Researcher: A loop serine on our target, a RelE/StbE family mRNA interferase toxin from the Patescibacteria group, sits against the heavy chain of our antibody Fv.

Target: MKIAKSPSFKDSFEKRGNEKLKSALERRLKLFVDDPFHKWLHNHPLKGEYAGHRSINITGDYRAIYIPDGSGCAIFIEFGTHDQLYGK

Starting Fv: VH: EVQLVESGGGLVQPGGSLRLSCAASGFTLGGYSMHWVRQAPGKGLEWVASINPHYDLDSYADSVKGRFTISADTSKNTAYLQMNSLRAEDTAVYYCARVNLVIVRGRGGGGALALDYWGQGTLVTVSS VL: DIQMTQSPSSLSASVGDRVTITCRASQSIDDYLAWYQQKPGKAPKLLIYSASSLQSGVPSRFSGSRSGTDFTLTISSLQPEDFATYYCQQLNLGPWTFGQGTKVEIK

Here is the predicted structure of the unmutated complex.
Amino acid sequence: MKIAKSPSFKDSFEKRGNEKLKSALERRLKLFVDDPFHKWLHNHPLKGEYAGHRSINITGDYRAIYIPDGSGCAIFIEFGTHDQLYGK
Amino acid sequence: EVQLVESGGGLVQPGGSLRLSCAASGFTLGGYSMHWVRQAPGKGLEWVASINPHYDLDSYADSVKGRFTISADTSKNTAYLQMNSLRAEDTAVYYCARVNLVIVRGRGGGGALALDYWGQGTLVTVSS
Amino acid sequence: DIQMTQSPSSLSASVGDRVTITCRASQSIDDYLAWYQQKPGKAPKLLIYSASSLQSGVPSRFSGSRSGTDFTLTISSLQPEDFATYYCQQLNLGPWTFGQGTKVEIK
């Protein structure tokens, strides 16, 4: 699995992250590259305005949203808690 | 109007090379993931390769890894498929297609995943 | 890789018939499934995306549905222009794979 981080993902992580979350994100992205459907990731599709996007769990209430590129690639577009991502 | 036009197909000997082009109009190619899909005569569709020009990500079907290279020139609004070490089983009509999803911006660039526009195809024949 | 199994591989039908075509995924793909129509000598045309959503400009006689890993394309009243080959495609993760196709022929 190949991954990329969009500018929006980098911006959201800069606003919401810290060193503990950076370490957690790195561990979960490594797990995602090796086994994107590992049960700890809770990898699942999103609906509604996020149709075509998927979510994985990072730690606690934090999630990373990505777009599957359809060729073994995933583009991460946003990082945050459940409320930050879906509460608007 | 969105259009995709493939070119560069033809007859080539086994072991030979061809470069296919996919000229896009009606949209900015660099904002989309572009795909090559092939269809052998009388057979079904087979995904071949993809490129996301914005993130410089590419991927390949196992049957073409190491032999084919997908690329894009956003200044010419054109995607390419360089095909090397061609084999008889590579004989097919090659289509380029666009994903129904704008991925240049964050969540606001989304739509549902599908190949919403296809070119007319270009025939590649690999025969001695 | 996720294998898509289409059935039937061909069928014969008359104008006005209700036609159903089925794809089964080898594992969960959620709603990430598209249906395409292809006529001889032409490129495929998108009909349905996200398992059940109708692409703009496609007649309402086409519909898609999902039950688990089973997906169905339905043509409620077959028209002369609907005689074609139909493909499903999974768009979840890994290589985006196609079903082998279903040819719909005039009876």
């Amino acid at each position: 699995m190949k991954i990329a981080k969009s500018p929006s993902f980098k911006d959201s992580f800069e606003k919401r992250g810290n060193e503990k979350l950076k370490s957690a994100l790195e561990r979960r992205l490594k797990l995602f590259v090796d086994d994107p459907f590992h049960k700890w990731l809770h990898n699942h599709p999103l609906k509604g305005e996020y149709a075509g996007h998927r979510s994985i769990n990072i730690t606690g209430d934090y999630r990373a949203i990505y777009i599957p590129d359809g060729s073994g690639c995933a583009i991460f577009i946003e990082f945050g808690t459940h409320d930050q991502l879906y509460g608007k | 109007e969105v259009q995709l036009v493939e070119s560069g197909g033809g007859l080539v000997q086994p072991g030979g090379s061809l470069r296919l082009s996919c000229a896009a109009s009606g949209f900015t190619l660099g904002g989309y993931s572009m795909h090559w899909v092939r269809q052998a005569p009388g057979k079904g569709l087979e995904w071949v390769a993809s490129i996301n020009p914005h993130y410089d990500l590419d991927s390949y079907a196992d049957s073409v890894k190491g032999r084919f290279t997908i690329s894009a020139d956003t200044s010419k609004n054109t995607a390419y498929l360089q095909m090397n070490s061609l084999r008889a089983e590579d004989t097919a009509v090659y289509y380029c297609a666009r994903v129904n999803l704008v991925i240049v911006r964050g969540r606001g660039g989304g739509g549902a995943l599908a190949l919403d526009y296809w070119g007319q195809g270009t025939l590649v024949t690999v025969s001695s | 890789d996720i294998q898509m199994t289409q059935s039937p591989s061909s069928l014969s039908a008359s104008v006005g018939d209700r036609v159903t075509i089925t794809c089964r995924a080898s594992q969960s793909i959620d709603d990430y499934l598209a249906w395409y129509q292809q006529k001889p000598g032409k490129a495929p045309k998108l009909l349905i995306y996200s398992a059940s959503s109708l692409q703009s400009g496609v007649p309402s006689r086409f519909s898609g549905s999902r039950s688990g890993t089973d997906f169905t394309l339905t043509i409620s009243s077959l028209q002369p222009e609907d005689f074609a080959t139909y493909y499903c495609q999974q768009l979840n993760l890994g290589p985006w794979t196609f079903g082998q196709g279903t040819k719909v022929e005039i009876k």

Modeller: That is target S71, in the loop spanning P68 to C73. Numbering runs sequentially along each chain, not by an antibody scheme. All structures and binding effects here are predictions, presumably reasonable ones, and none is measured.

Researcher: Heavy-chain S50 hydrogen-bonds to that serine, while light-chain D30 touches target P45 and forms a salt bridge with R54. Does heavy-chain S50L with light-chain D30N enhance predicted affinity over the starting Fv?

Modeller: No, it is diminished. The mutant has no reliable pose, but leucine cannot make that hydrogen bond and asparagine lacks the charge, so either loss could matter.

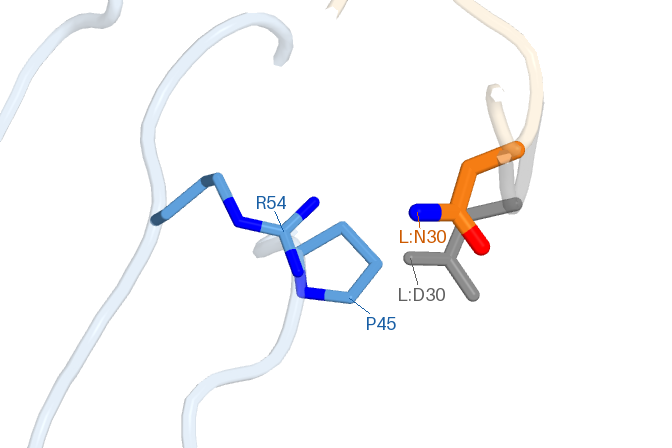
Light-chain D30N beside target P45 and R54, with the old side chain gray, the new one orange and target residues blue. Dashes in these pictures mark polar contacts in a single prediction; the text counts only contacts that most of the models share.

Researcher: Light-chain L93 rests against target M1, F37 and P68, and light-chain G94 grazes target S71 and G72. If we introduce L93F/G94H, should we expect improvement?

Modeller: No, expect a decline. The new contacts are uncertain, though two enlarged neighbours may crowd the target loop.

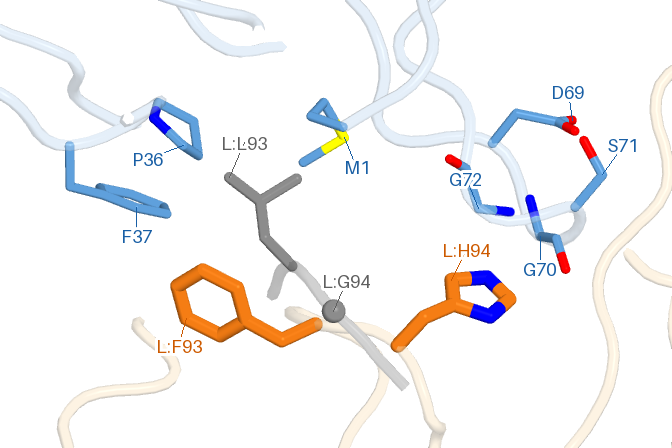
Light-chain L93F/G94H near target M1, F37, S71 and G72.

Researcher: Heavy-chain S50Q/L101F changes the partner of target S71 and a leucine against target I67. Does it represent an improvement in predicted binding?

Modeller: No, a regression. Glutamine can still hydrogen-bond and phenylalanine remains hydrophobic, so size may be the trouble, although no dependable structure supports that.

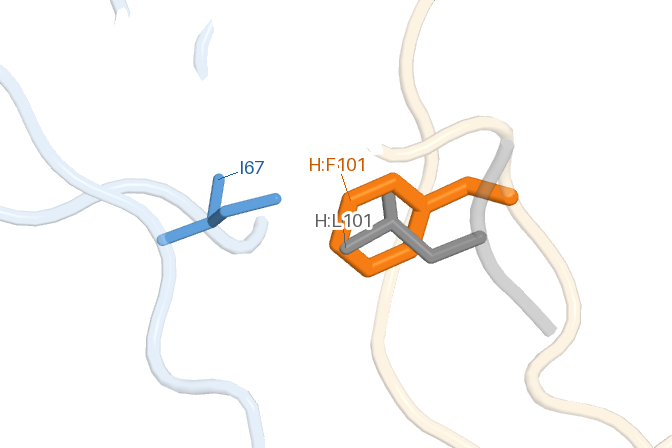
Heavy-chain L101F beside target I67.

Researcher: Light-chain D30P alone replaces the aspartate facing target P45 and R54. Is it predicted to outperform the parent sequence?

Modeller: No, it underperforms. Its placement is unresolved. Losing the charge opposite target R54 is a plausible cause, and proline could also distort the binder's loop.

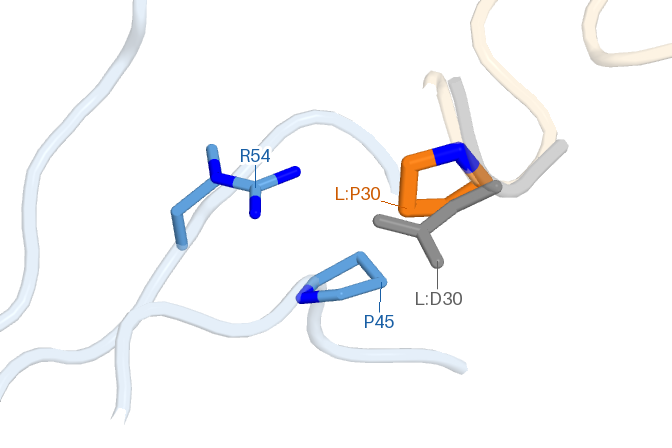
Light-chain D30P, laid onto the parent's pose, near target P45 and R54.

Researcher: Heavy-chain Y55 lies against target A4, S6 and I75. Is Y55L beneficial, detrimental or neutral?

Modeller: Detrimental, by prediction. I cannot place the leucine confidently, but it probably covers this patch less well than a broad aromatic ring.

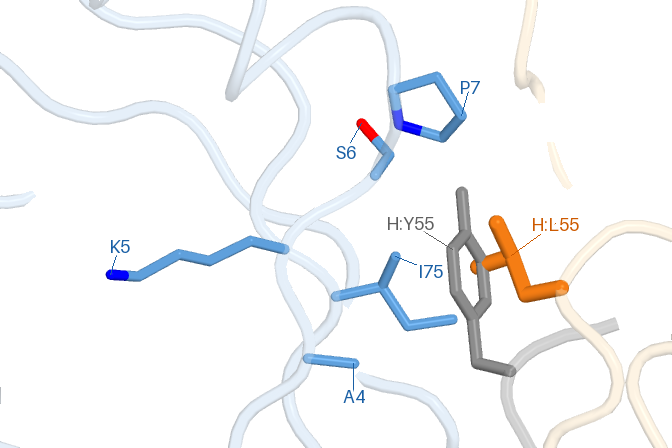
Heavy-chain Y55L near target A4, S6 and I75.

Researcher: Heavy-chain N52 brushes target D69 and I75, while heavy-chain S59 touches target S71 and hydrogen-bonds to its backbone. Does N52W/S59G show enhanced computed affinity?

Modeller: No, diminished, and the geometry is unclear. Tryptophan may be too bulky, or glycine may leave the target loop unsupported. This pair cannot separate those effects.

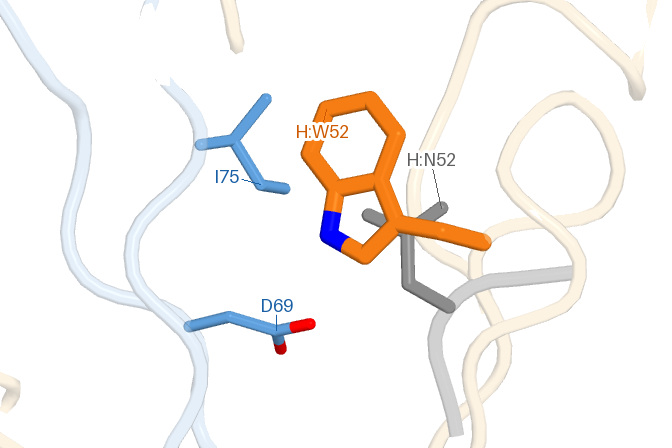
Heavy-chain N52W beside target D69 and I75.

Researcher: Heavy-chain R107 contacts target K88, and heavy-chain G111 skims target A51 and G52. Should we expect R107N/G111L to improve binding?

Modeller: No, expect no meaningful change. No trustworthy pose emerges, but neither original residue seems essential in this parent sequence, which stays in place.

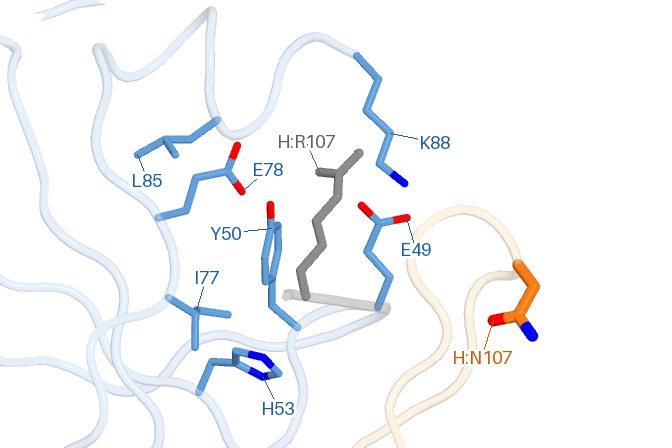
Heavy-chain R107N, laid onto the parent's pose, near target E49, E78 and K88.

Researcher: Heavy-chain G110 has no stable contact, whereas heavy-chain L113 leans on target P68. Is G110D/L113V a predicted improvement?

Modeller: No, a regression. With the pose uncertain, I can only suggest that valine falls short of the proline, or that the added negative charge is unwelcome.

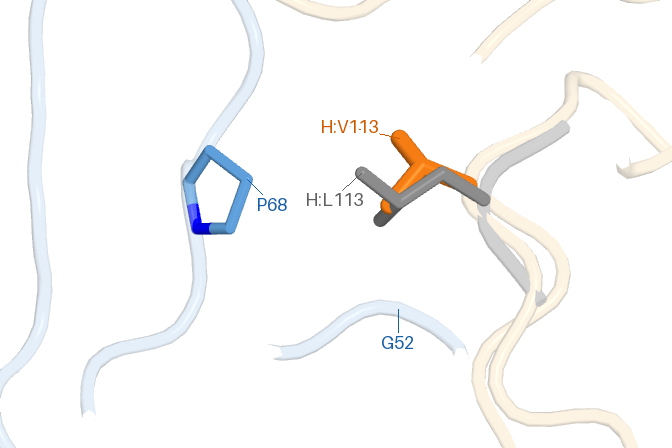
Heavy-chain L113V, laid onto the parent's pose, near target G52 and P68.

Researcher: Heavy-chain G106 only just reaches target S8 and I77. Does G106Q outperform the parent sequence in modelled binding?

Modeller: No, they perform alike, so it is not kept. The glutamine's position is doubtful; it may simply point into solvent.

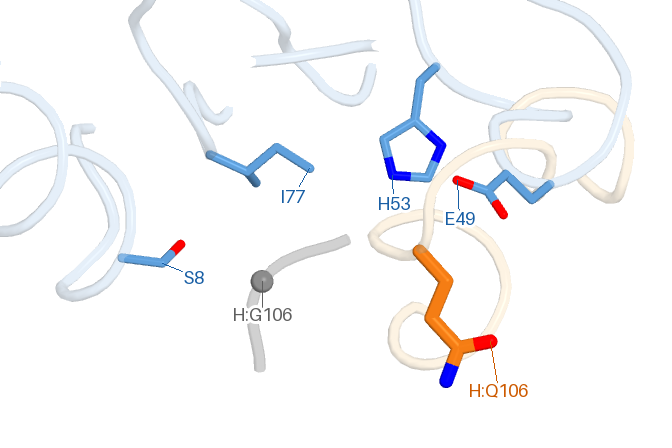
Heavy-chain G106Q, laid onto the parent's pose, near target S8, E49, H53 and I77.

Researcher: Heavy-chain H35 lightly touches target D69, heavy-chain S50 bonds to target S71, and light-chain D30 pairs with target R54. Which label fits heavy-chain H35D/S50D with light-chain D30G: beneficial, detrimental or neutral?

Modeller: Detrimental in the prediction, with no settled pose. The new carboxylates could repel target D69, and glycine cannot form the salt bridge.

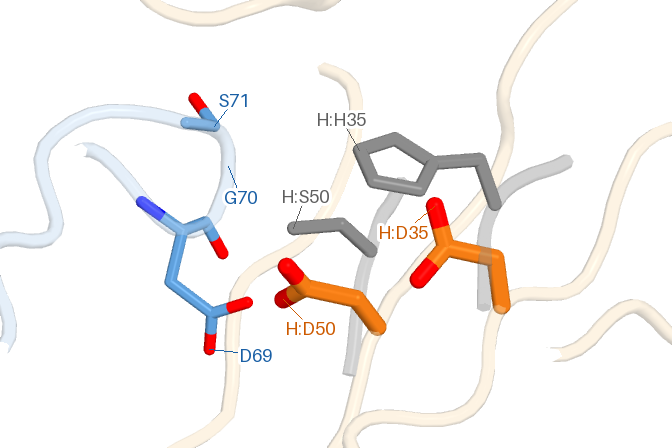
Heavy-chain H35D/S50D near target D69, G70 and S71.

Researcher: Heavy-chain S59R/G111P replaces the serine bonded to target S71's backbone and the glycine skimming target A51 and G52. Does it enhance predicted affinity?

Modeller: Yes, greatly, and it becomes the parent sequence. The arginine lies against target M1, G72 and C73, hydrogen-bonding to G72's backbone, while the proline meets target G52 and P68.

The pose also shifts. Heavy-chain S33 trades its bond to target D69 for contact with G70 and S71, and heavy-chain H35 bonds to target G70's backbone. Heavy-chain W47 loses target S71, and heavy-chain Y55 loses target S6. Arginine's reach and proline's rigidity may seat the target loop better, but neither earns the credit alone.

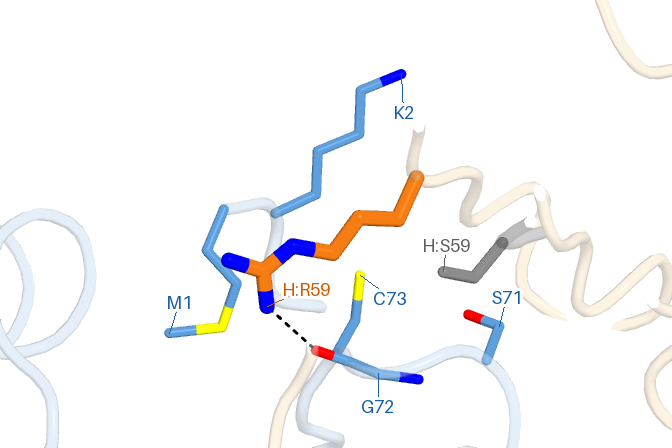
Heavy-chain S59R near target M1, S71, G72 and C73.

Researcher: Heavy-chain S33 and N52 now bond to the backbones of target G70 and D69, respectively, and light-chain L93 touches target F32, P36 and F37. Should we expect improvement from heavy-chain S33T/N52F with light-chain L93I?

Modeller: No, expect a steep decline. The contacts cannot be assigned reliably. Phenylalanine gives up side-chain hydrogen bonding, and threonine and isoleucine branch close to the backbone, which may spoil a snug fit.

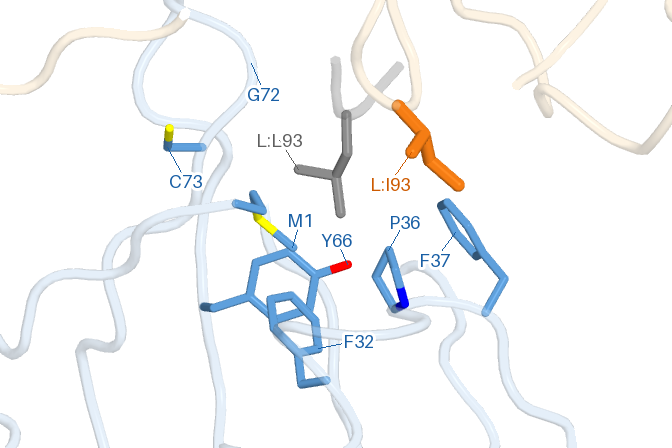
Light-chain L93I, laid onto the parent's pose, near target F32, P36 and F37.

Researcher: Heavy-chain G110 now grazes target G52. Does G110R represent an improvement in predicted binding?

Modeller: Yes, an improvement, and it is carried forward. The arginine rests on target A51 and G52. Elsewhere, heavy-chain R107 gains a salt bridge with target E78 and heavy-chain N52 a hydrogen bond to target D69, although heavy-chain P111 loses target G52. The long side chain probably covers surface that glycine cannot, and it shows no salt bridge of its own.

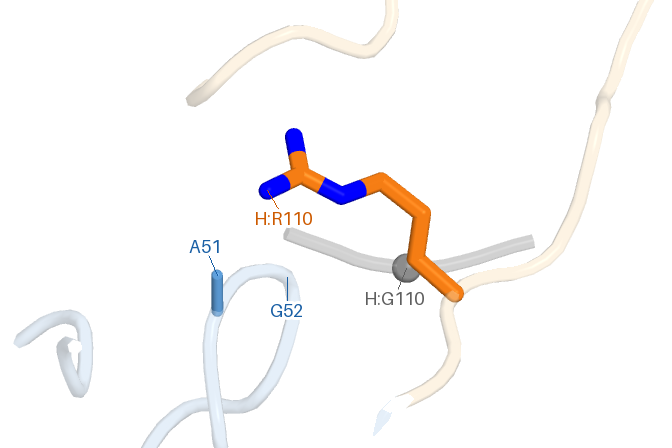
Heavy-chain G110R near target A51 and G52, with the old binder laid onto the new pose.

Researcher: Heavy-chain H54 and R105 lack steady contacts, while light-chain W96 covers target G70, S71 and G72. Is heavy-chain H54Y/R105G with light-chain W96L predicted to outperform the parent sequence?

Modeller: Yes, it outperforms, and all three mutations are kept. The leucine retains target S71 and G72, the tyrosine brushes target P7, and the glycine grazes target I67 and I77. Heavy-chain Y55 regains target S6, heavy-chain D58 makes a backbone hydrogen bond to target K2, and heavy-chain R107 reaches target E49, while heavy-chain L57 loses target K2 and D69. The smaller residues may let their neighbours settle, but no mutation is isolated.

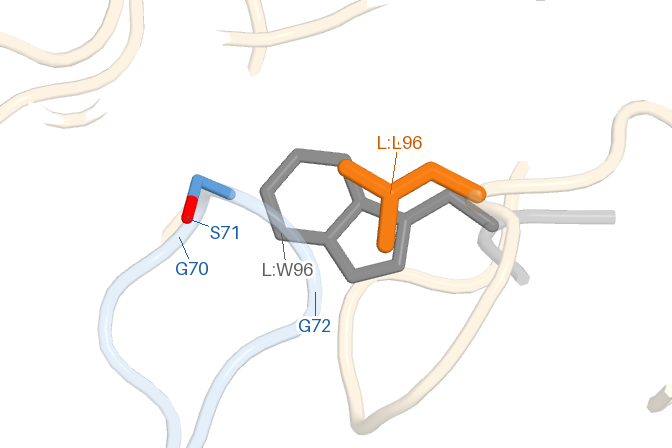
Light-chain W96L beside target G70, S71 and G72.

Researcher: Light-chain L91 makes only glancing contact with target P68. Is L91S beneficial, detrimental or neutral?

Modeller: Detrimental, as computed. Serine still grazes that proline, so the local contact does not explain it. Farther away, heavy-chain Y55 loses target S6, heavy-chain L113 loses target D69, and light-chain S28 loses its hydrogen bond to target R54. The leucine may brace the surrounding binder loops.

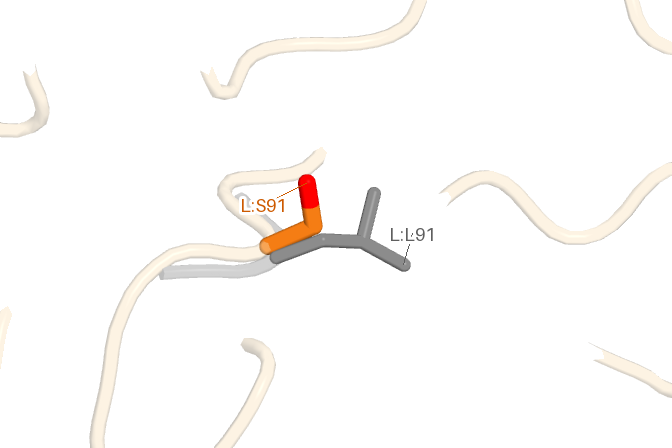
Light-chain L91S, with no target residue close enough to be drawn.

Researcher: Which design is best overall?

Modeller: The one carrying heavy-chain H54Y/S59R/R105G/G110R/G111P and light-chain W96L. It has a confidently modelled interface and is predicted to bind far better than the start.

Final Fv: VH: EVQLVESGGGLVQPGGSLRLSCAASGFTLGGYSMHWVRQAPGKGLEWVASINPYYDLDRYADSVKGRFTISADTSKNTAYLQMNSLRAEDTAVYYCARVNLVIVGGRGGRPALALDYWGQGTLVTVSS VL: DIQMTQSPSSLSASVGDRVTITCRASQSIDDYLAWYQQKPGKAPKLLIYSASSLQSGVPSRFSGSRSGTDFTLTISSLQPEDFATYYCQQLNLGPLTFGQGTKVEIK

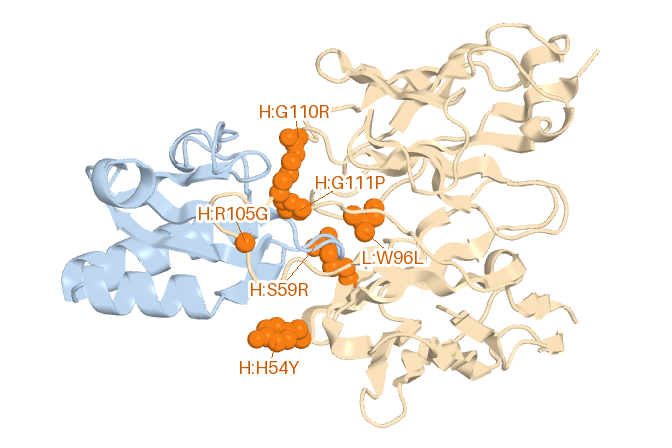
The final complex, with the target pale blue, the binder pale orange and side chains that differ from the start as orange spheres.

Researcher: What does this target want from a binder?

Modeller: The predictions favor a close fit around target P68 to C73. Polar side chains at heavy-chain S33, H35, S50 and N52 hydrogen-bond to that loop, mostly through its backbone, while leucines at heavy-chain 113 and light-chain 93 and 96 enclose it. The largest gain comes with a long arginine at heavy-chain 59 and a rigid proline at heavy-chain 111 together.

Around that core, they favor an aromatic ring at heavy-chain 55 against target A4, S6 and I75, and acidic heavy-chain D58 and light-chain D30 opposite target K2 and R54, respectively. They also favor arginine at heavy-chain 110 and a supporting leucine at light-chain 91.

They disfavor removing the charge at light-chain 30 or shrinking heavy-chain Y55 or light-chain L91. Aromatic bulk at heavy-chain 52 or light-chain 93, and larger or acidic residues at heavy-chain 50, also look best avoided, though that evidence comes only from combined mutations.